The target was a DUF2511 domain-containing protein from Pseudomonas.

Target sequence: MRFCLMFPAVLALAGCGGEGGVTVSHAEYGEKWPFTVEKVELACQDGPPSALAKTEDGKLYALNGSARSKASQNGWLDGRLISKPNPELPGTTMDYSEISARAMKLCPSYAG

Starting antibody Fv, numbered sequentially along each chain: VH: QVQLQQSGSEMARPGASVKLPCKASGDSFTSYSYHWVKQRHGHGPEWIGNIYPKKDKTNYAEKFKNKVTLTVDRSSRTVYMHLSRLTSEDSAVYYCTRTTAGPYIDYWGQGTSLTVSS VL: DILMTQTPLSLPVSLGDQASISCRSSQNLSSDYSYLNMEWYLQRPGQSPKLLIYKALLRASGVPDRFSGSGSGTDFTLKISRVEAEDLGIYYCFQAAHKSPTFGGGTKLEIK

In silico complex, binder last:
Amino acid sequence: MRFCLMFPAVLALAGCGGEGGVTVSHAEYGEKWPFTVEKVELACQDGPPSALAKTEDGKLYALNGSARSKASQNGWLDGRLISKPNPELPGTTMDYSEISARAMKLCPSYAG
Amino acid sequence: QVQLQQSGSEMARPGASVKLPCKASGDSFTSYSYHWVKQRHGHGPEWIGNIYPKKDKTNYAEKFKNKVTLTVDRSSRTVYMHLSRLTSEDSAVYYCTRTTAGPYIDYWGQGTSLTVSS
Amino acid sequence: DILMTQTPLSLPVSLGDQASISCRSSQNLSSDYSYLNMEWYLQRPGQSPKLLIYKALLRASGVPDRFSGSGSGTDFTLKISRVEAEDLGIYYCFQAAHKSPTFGGGTKLEIK
């Protein structure tokens, strides 16, 4: 029987999903990867569902409108700060709506 | 490391056309947008336009729409800027640049010095 | 086109001084807390421009922490906490928040 809370020495390896959020990476998305960093940990704050990306330095970036409206109060940054420019259209960034939706699914109240 | 290789200098006569190359080294030529910037001696830079090789998508500053055409040759990993109907006002250094994962313009070629004179 | 107005045009300093360079855009470039696609460049004599700051706030790789960017809306500032000889040259602000990106007119940082 495997419990994340009971395996501190073994948790340096895969096999305990309950101690972290969902991690997404450049390796997973290839050319569609929209961020300037190699990976982020997804999170969601309910009430209403606020999609977040956590970078390795511990900062949280707002991925949707709900998260942006709460950002000042929570010390979150705008997700566009870690977004790549869109190579087709000056002044826009690459789309991260699919990743935002994955983060939203971490909130119990989100219906999909 | 990415390098953008440009010719050092080019000469042309008024009324002629010139085609300035920018050869990209490194990975993923088609995954980046390439931009051109004009800088006349003693002046600040001016953005000319961009090309996205993956889709042949171009955008031009209004001032340059009827002066400049951007093209690519994917096999040689080269972006070309065609300047037409040259005048002395076209004498400048022309930089080829590239976007990266973070900044809009991250890497600059060494520039091509174009001299238009009779 | 968006006009980028830099002040001052020339900034004489002594080494070790703090320096502050301003850039004003003719239109709003950003949202409430994030200033996307606004950059600062340094051009040393005989060289191509070198990126210092992007997204108004973020230092490019290899840029010393004595450089900082700030600003919102239409008003942006580059600060150098202690000027060194390698910092001398012409500074340009640049916006790509619109389809037609534009540079400022430049600020020459020079020794008194």

All structures and effects on binding described here came from computation, not experiment.

The first candidate carried three heavy-chain mutations: serine in place of Thr30 and aspartate in place of Ser31 in CDR-H1, and valine in place of Gly102 in CDR-H3. Together they enhanced predicted affinity. The starting antibody had lacked a reliable pose, but now Val102 rested against target Thr36, Val37 and Glu38. Ser30 made no lasting contact, and Asp31 lay near the like charge of target Glu31. Valine, which supplied a nonpolar surface that glycine lacks, was the likeliest contributor, although it was not tested alone. This candidate became the parent sequence.

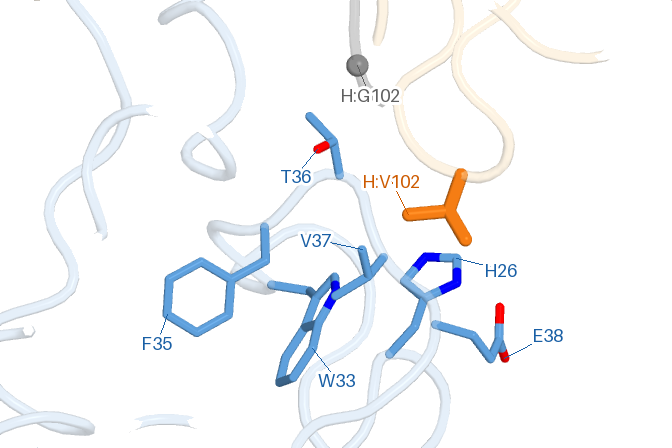
Valine (orange) in place of heavy-chain Gly102 (gray), with the earlier binder laid onto the new pose near target Thr36, Val37 and Glu38 (blue). Only one of the repeated predictions is pictured each time, with dashes for its possible hydrogen bonds; only those that persist from model to model count as bonds in the text.

With methionine in place of heavy-chain Tyr52 and lysine in place of light-chain Asp32, predicted binding was much lower. In the parent, Tyr52 of CDR-H2 lay against target Pro87 and Glu88, while Asp32 of CDR-L1 formed a salt bridge with target Arg80. The variant could not be placed with confidence. Methionine lacks the flat ring that suits a proline neighbor, and lysine would bring a positive charge toward an arginine, so either change could have been responsible.

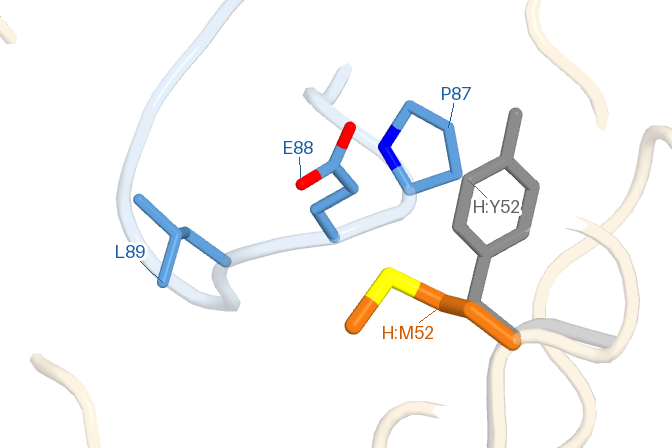
Methionine in place of heavy-chain Tyr52, laid onto the parent pose beside target Pro87, Glu88 and Leu89.

The next candidate had histidine in place of heavy-chain Tyr52 and serine in place of light-chain Tyr33. Predicted affinity went down sharply, and no dependable pose emerged. Histidine kept a ring for target Pro87 and Glu88, but a smaller, more polar one. Tyr33 had made a backbone-to-backbone hydrogen bond with target Thr93, which serine could in principle also make, so any harm at that position may have come through the shape of the loop.

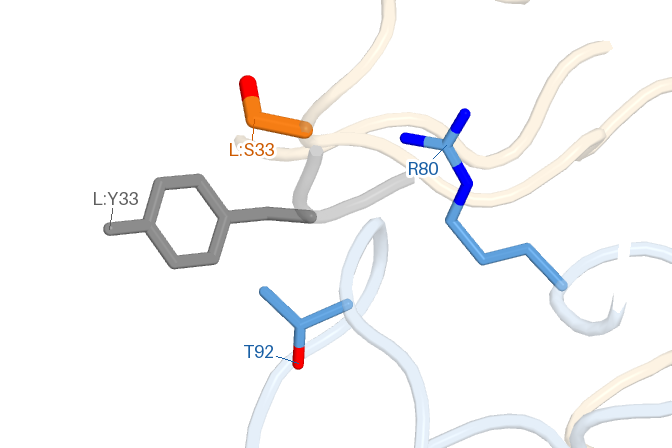
Serine in place of light-chain Tyr33, laid onto the parent pose near target Arg80 and Thr92.

A heavy-chain variant with asparagine in place of Asp31 and aspartate in place of Tyr52 was predicted to associate far less readily than the parent sequence. Its position on the target was uncertain. Asparagine should have relieved the repulsion from target Glu31, but aspartate removed the ring beside target Pro87 and would have set an acid near Glu88. The loss of Tyr52 was common to three poor candidates, which suggested that its large aromatic face mattered.

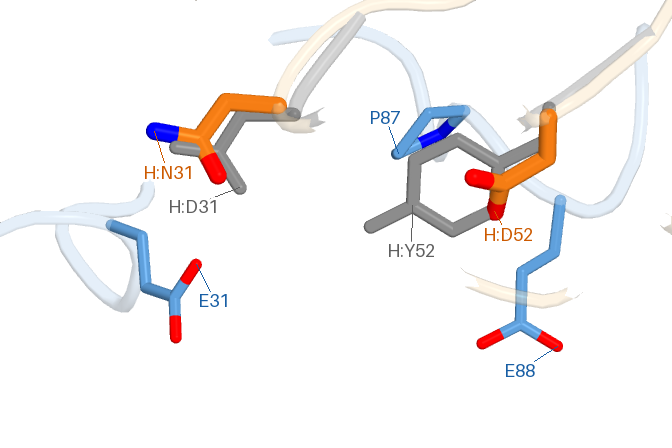
Aspartate in place of heavy-chain Tyr52 and asparagine in place of Asp31, laid onto the parent pose with target Glu31, Pro87 and Glu88.

Tryptophan in place of heavy-chain Asn50, combined with glutamine in place of light-chain Ser34 and glutamate in place of light-chain Tyr35, greatly reduced predicted affinity. No convincing complex was obtained. Asn50 and Ser34 had fitted against Pro90 and Gly91 of a target loop, where larger side chains may have lacked room. Tyr35 had covered target Asp78, Arg80 and Leu81. Glutamate might have complemented the arginine, but was a poor chemical match for the aspartate and leucine.

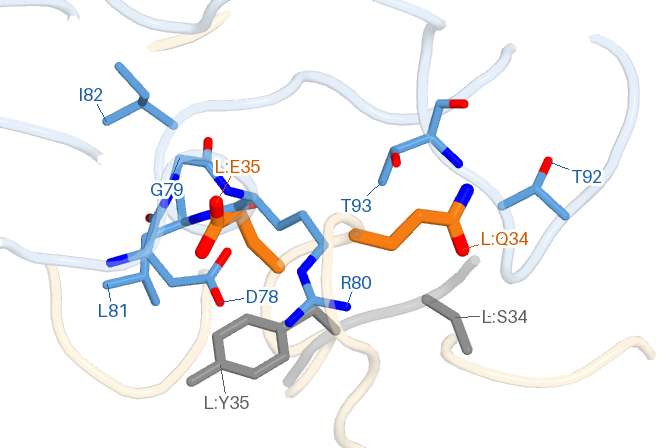
Glutamate in place of light-chain Tyr35 and glutamine in place of Ser34, laid onto the parent pose near target Asp78, Arg80, Leu81 and Thr92.

For tyrosine in place of heavy-chain Ala101, paired with leucine in place of light-chain Met38, predicted binding was higher. Alanine in this CDR-H3 position had reached only target Lys84, whereas tyrosine extended to Pro85 as well. An aromatic ring can lie along both a lysine's hydrocarbon stem and a proline. Neither residue at light-chain position 38 engaged the target consistently, making tyrosine the more plausible source of the gain, though an indirect effect of leucine remained possible. Both mutations entered the parent sequence.

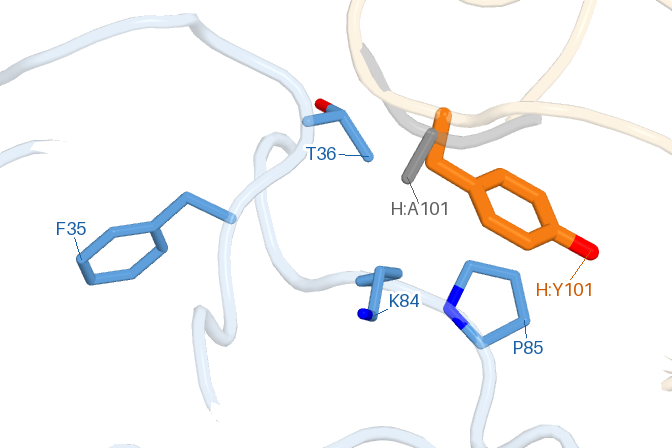
Tyrosine in place of heavy-chain Ala101, with target Phe35, Thr36, Lys84 and Pro85.

Two light-chain mutations followed: phenylalanine in place of Leu36 in CDR-L1 and glycine in place of His98 in CDR-L3. Predicted affinity fell steeply. Leu36 had grazed target Leu81, but phenylalanine made no steady contact. His98 had brushed target Pro90 and Gly91, and glycine brushed only Pro90. Elsewhere, light-chain Asn37 gained a hydrogen bond to the Gly91 backbone and light-chain Leu58 met Leu81, but heavy-chain Trp47 and Asn59 lost Pro90, and light-chain Ser34 lost Gly91. The cost probably lay in this wider disturbance around the target loop.

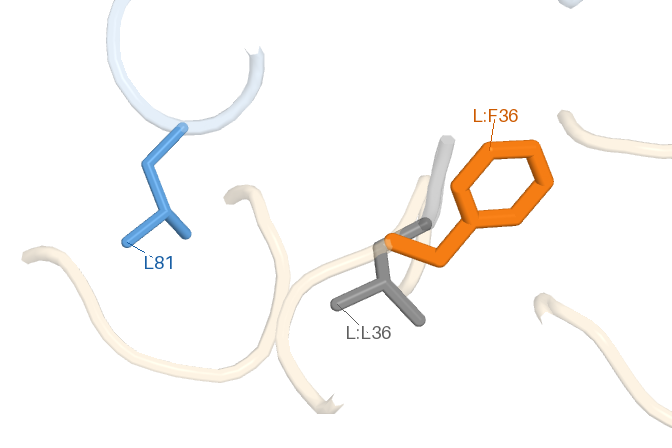
Phenylalanine in place of light-chain Leu36, beside target Leu81.

A light-chain variant with aspartate in place of Tyr33 and phenylalanine in place of Leu36 was expected to associate much less readily than the parent. It had no well-defined pose. Tyr33 had only skimmed target Gly91, Thr92 and Thr93, and Leu36 only Leu81. Such light contacts did not account for so large a loss, and the two residues may instead have supported the conformation of CDR-L1.

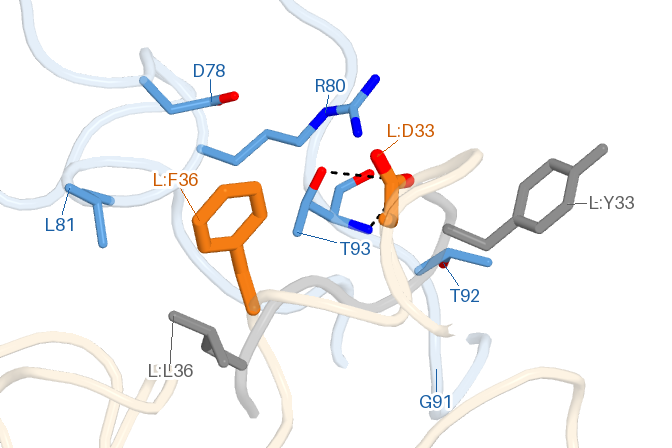
Aspartate in place of light-chain Tyr33 and phenylalanine in place of Leu36, with target Arg80, Leu81, Gly91, Thr92 and Thr93.

Aspartate in place of heavy-chain Thr100, together with glycine in place of light-chain Ser34, improved predicted affinity. Heavy-chain position 100 had no persistent target contact before or after. At light-chain position 34, serine had simply rested on target Gly91, whereas glycine formed a backbone-to-backbone hydrogen bond with it. Removing the side chain may have let the two main chains approach more favorably, consistent with the poor showing of the earlier glutamine variant. The separate contributions were unresolved, and both mutations passed into the parent sequence.

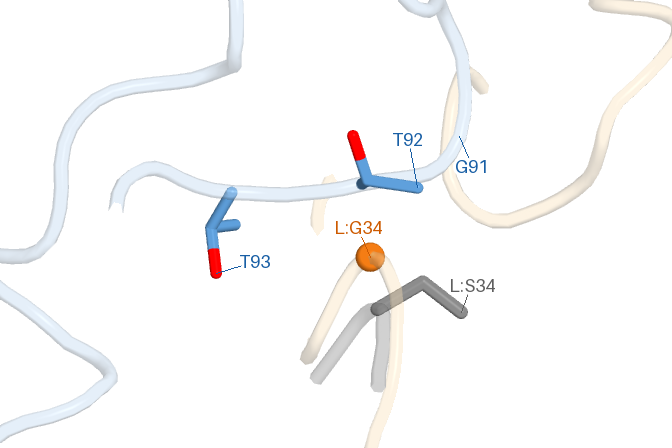
Glycine in place of light-chain Ser34, next to target Gly91, Thr92 and Thr93.

With lysine in place of light-chain Ser31 and phenylalanine in place of light-chain Leu36, modelled binding was far lower. The slight contacts these positions had made with target Arg80 and Leu81 disappeared, and the antibody shifted. Heavy-chain Val102 reached target Trp33, while light-chain Tyr33 and Tyr54 gained hydrogen bonds with Arg80 and Thr36, respectively. However, heavy-chain Ser33 lost its packing and hydrogen bond with target Pro87, and heavy-chain Trp47 left Pro90. Repulsion between lysine and Arg80, or the bulk of phenylalanine, could have displaced the antibody from these prolines.

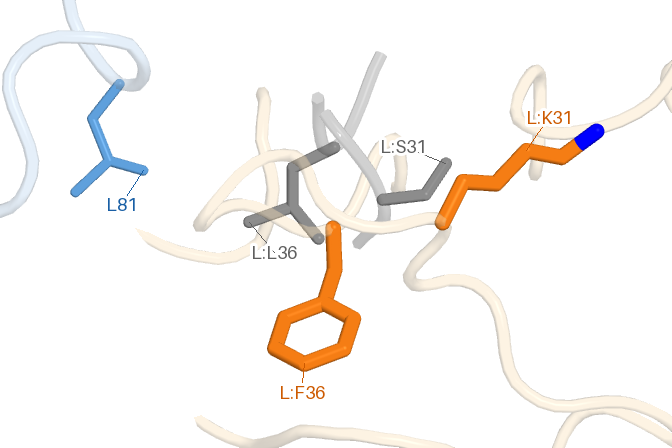
Lysine in place of light-chain Ser31 and phenylalanine in place of Leu36, with target Leu81.

Another candidate combined glutamate in place of heavy-chain Thr99 with lysine in place of light-chain Ser31. Predicted affinity dropped markedly, and the pose became unreliable. Lysine again occupied a position that had bordered target Arg80. Thr99 had no regular contact with the target, so any harm from glutamate was less easily explained, although a second acid beside heavy-chain Asp100 might have unsettled CDR-H3.

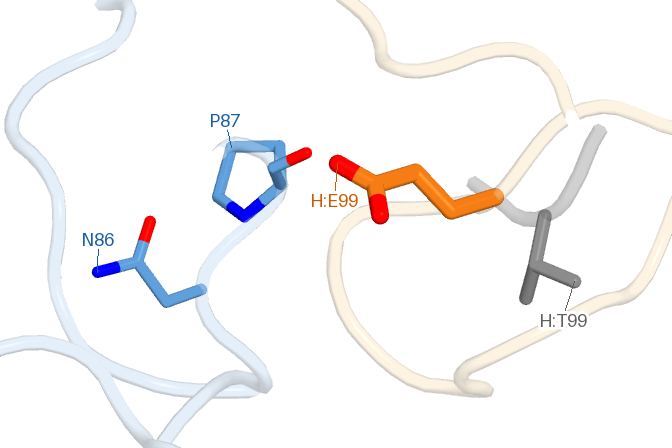
Glutamate in place of heavy-chain Thr99, laid onto the parent pose near target Asn86 and Pro87.

Phenylalanine in place of light-chain Leu36 and glycine in place of light-chain His98 were then revisited in the updated parent. This variant was predicted to associate far less readily. Neither new residue held a target contact, and the pose moved. Light-chain Tyr33 and Leu58 picked up target Arg80 and Leu81, while heavy-chain Ser33 and Trp47 lost their hold on Pro87 and Pro90. Once more, added contacts on the helix bearing Arg80 did not appear to compensate for losses on the proline-rich loop.

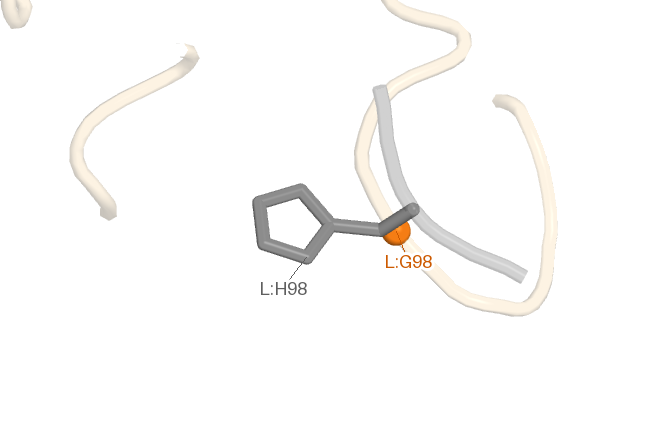
Glycine in place of light-chain His98, with the parent laid onto the new pose and no target residue near enough to draw.

The pairing of aspartate in place of light-chain Tyr33 with phenylalanine in place of light-chain Leu36 also returned in this background. It severely reduced predicted affinity and again left no credible pose. The original residues had made only glancing contacts, with target Gly91 and Leu81, so an indirect effect remained the likelier explanation. Every candidate containing Phe36 had fared badly, although none carried it alone.

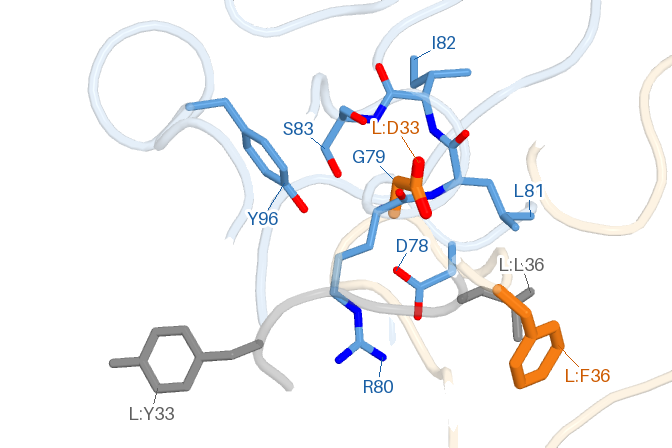
Aspartate in place of light-chain Tyr33 and phenylalanine in place of Leu36, laid onto the parent pose near target Asp78, Arg80 and Leu81.

For a light-chain variant with histidine in place of Leu36, arginine in place of Lys99 and leucine in place of Pro101, predicted binding was essentially steady. Histidine settled against target Leu81, showing that a ring could be accommodated at position 36, at least in this combination. Arginine brushed target Pro90 and Gly91 as lysine had, and leucine preserved the nonpolar contact with Pro90. Heavy-chain His35 gained contact with Pro90 and light-chain Tyr33 made a backbone hydrogen bond with target Thr93, while light-chain Ala96 lost its backbone bond with Gly91. These changes may have offset one another, and the parent sequence was retained.

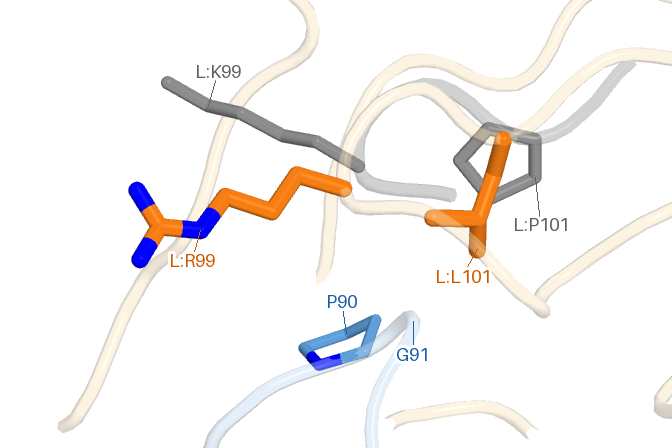
Arginine in place of light-chain Lys99 and leucine in place of Pro101, with target Pro90 and Gly91.

The best design therefore carried heavy-chain Ser30, Asp31, Asp100, Tyr101 and Val102, with light-chain Gly34 and Leu38. It had a confidently modelled interface and was predicted to bind far better than the starting antibody.

Final sequence: VH: QVQLQQSGSEMARPGASVKLPCKASGDSFSDYSYHWVKQRHGHGPEWIGNIYPKKDKTNYAEKFKNKVTLTVDRSSRTVYMHLSRLTSEDSAVYYCTRTDYVPYIDYWGQGTSLTVSS VL: DILMTQTPLSLPVSLGDQASISCRSSQNLSSDYGYLNLEWYLQRPGQSPKLLIYKALLRASGVPDRFSGSGSGTDFTLKISRVEAEDLGIYYCFQAAHKSPTFGGGTKLEIK

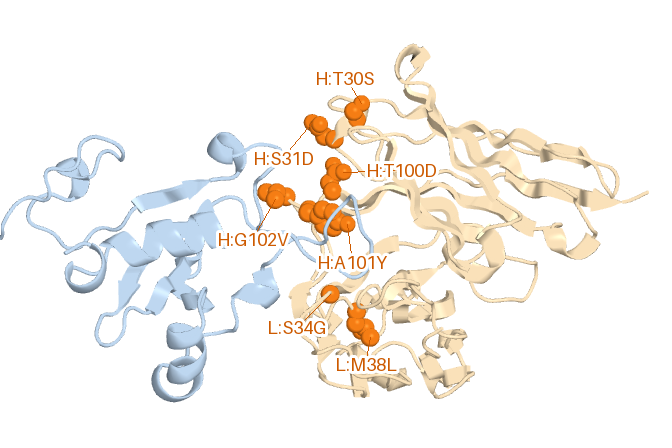
The whole final complex, with the target in pale blue, the antibody in pale orange and side chains that differ from the start as orange spheres.

Overall, the predictions favored a close fit around the target loop from Lys84 to Gly91. Aromatic side chains suited its prolines, with heavy-chain Tyr101 on Pro85, Tyr52 on Pro87 and Trp47 on Pro90, the last joined by light-chain Pro101. Small polar residues, heavy-chain Ser33, Asn50 and Asn59, hydrogen-bonded to the backbone of Pro87 and Glu88, while light-chain Gly34 and Ala96 met Gly91 main chain to main chain. Nearby, compact nonpolar heavy-chain Val102 covered target His26 and Thr36 to Glu38, and light-chain Tyr35 covered Arg80 and Leu81. Complementary charges completed the interface: heavy-chain Lys54 and Lys55 paired with target Glu31 and Glu88, and light-chain Asp32 with Arg80.

The predictions disfavored candidates that replaced heavy-chain Tyr52 or light-chain Tyr33, put lysine near target Arg80, added bulk at heavy-chain position 50 and light-chain position 34, or introduced phenylalanine at light-chain position 36. Each of these mutations came with others, so the cautions were inferences from recurring patterns and chemistry. Above all, the modelled complexes favored keeping the hold on target Pro87 and Pro90 over gaining contacts elsewhere.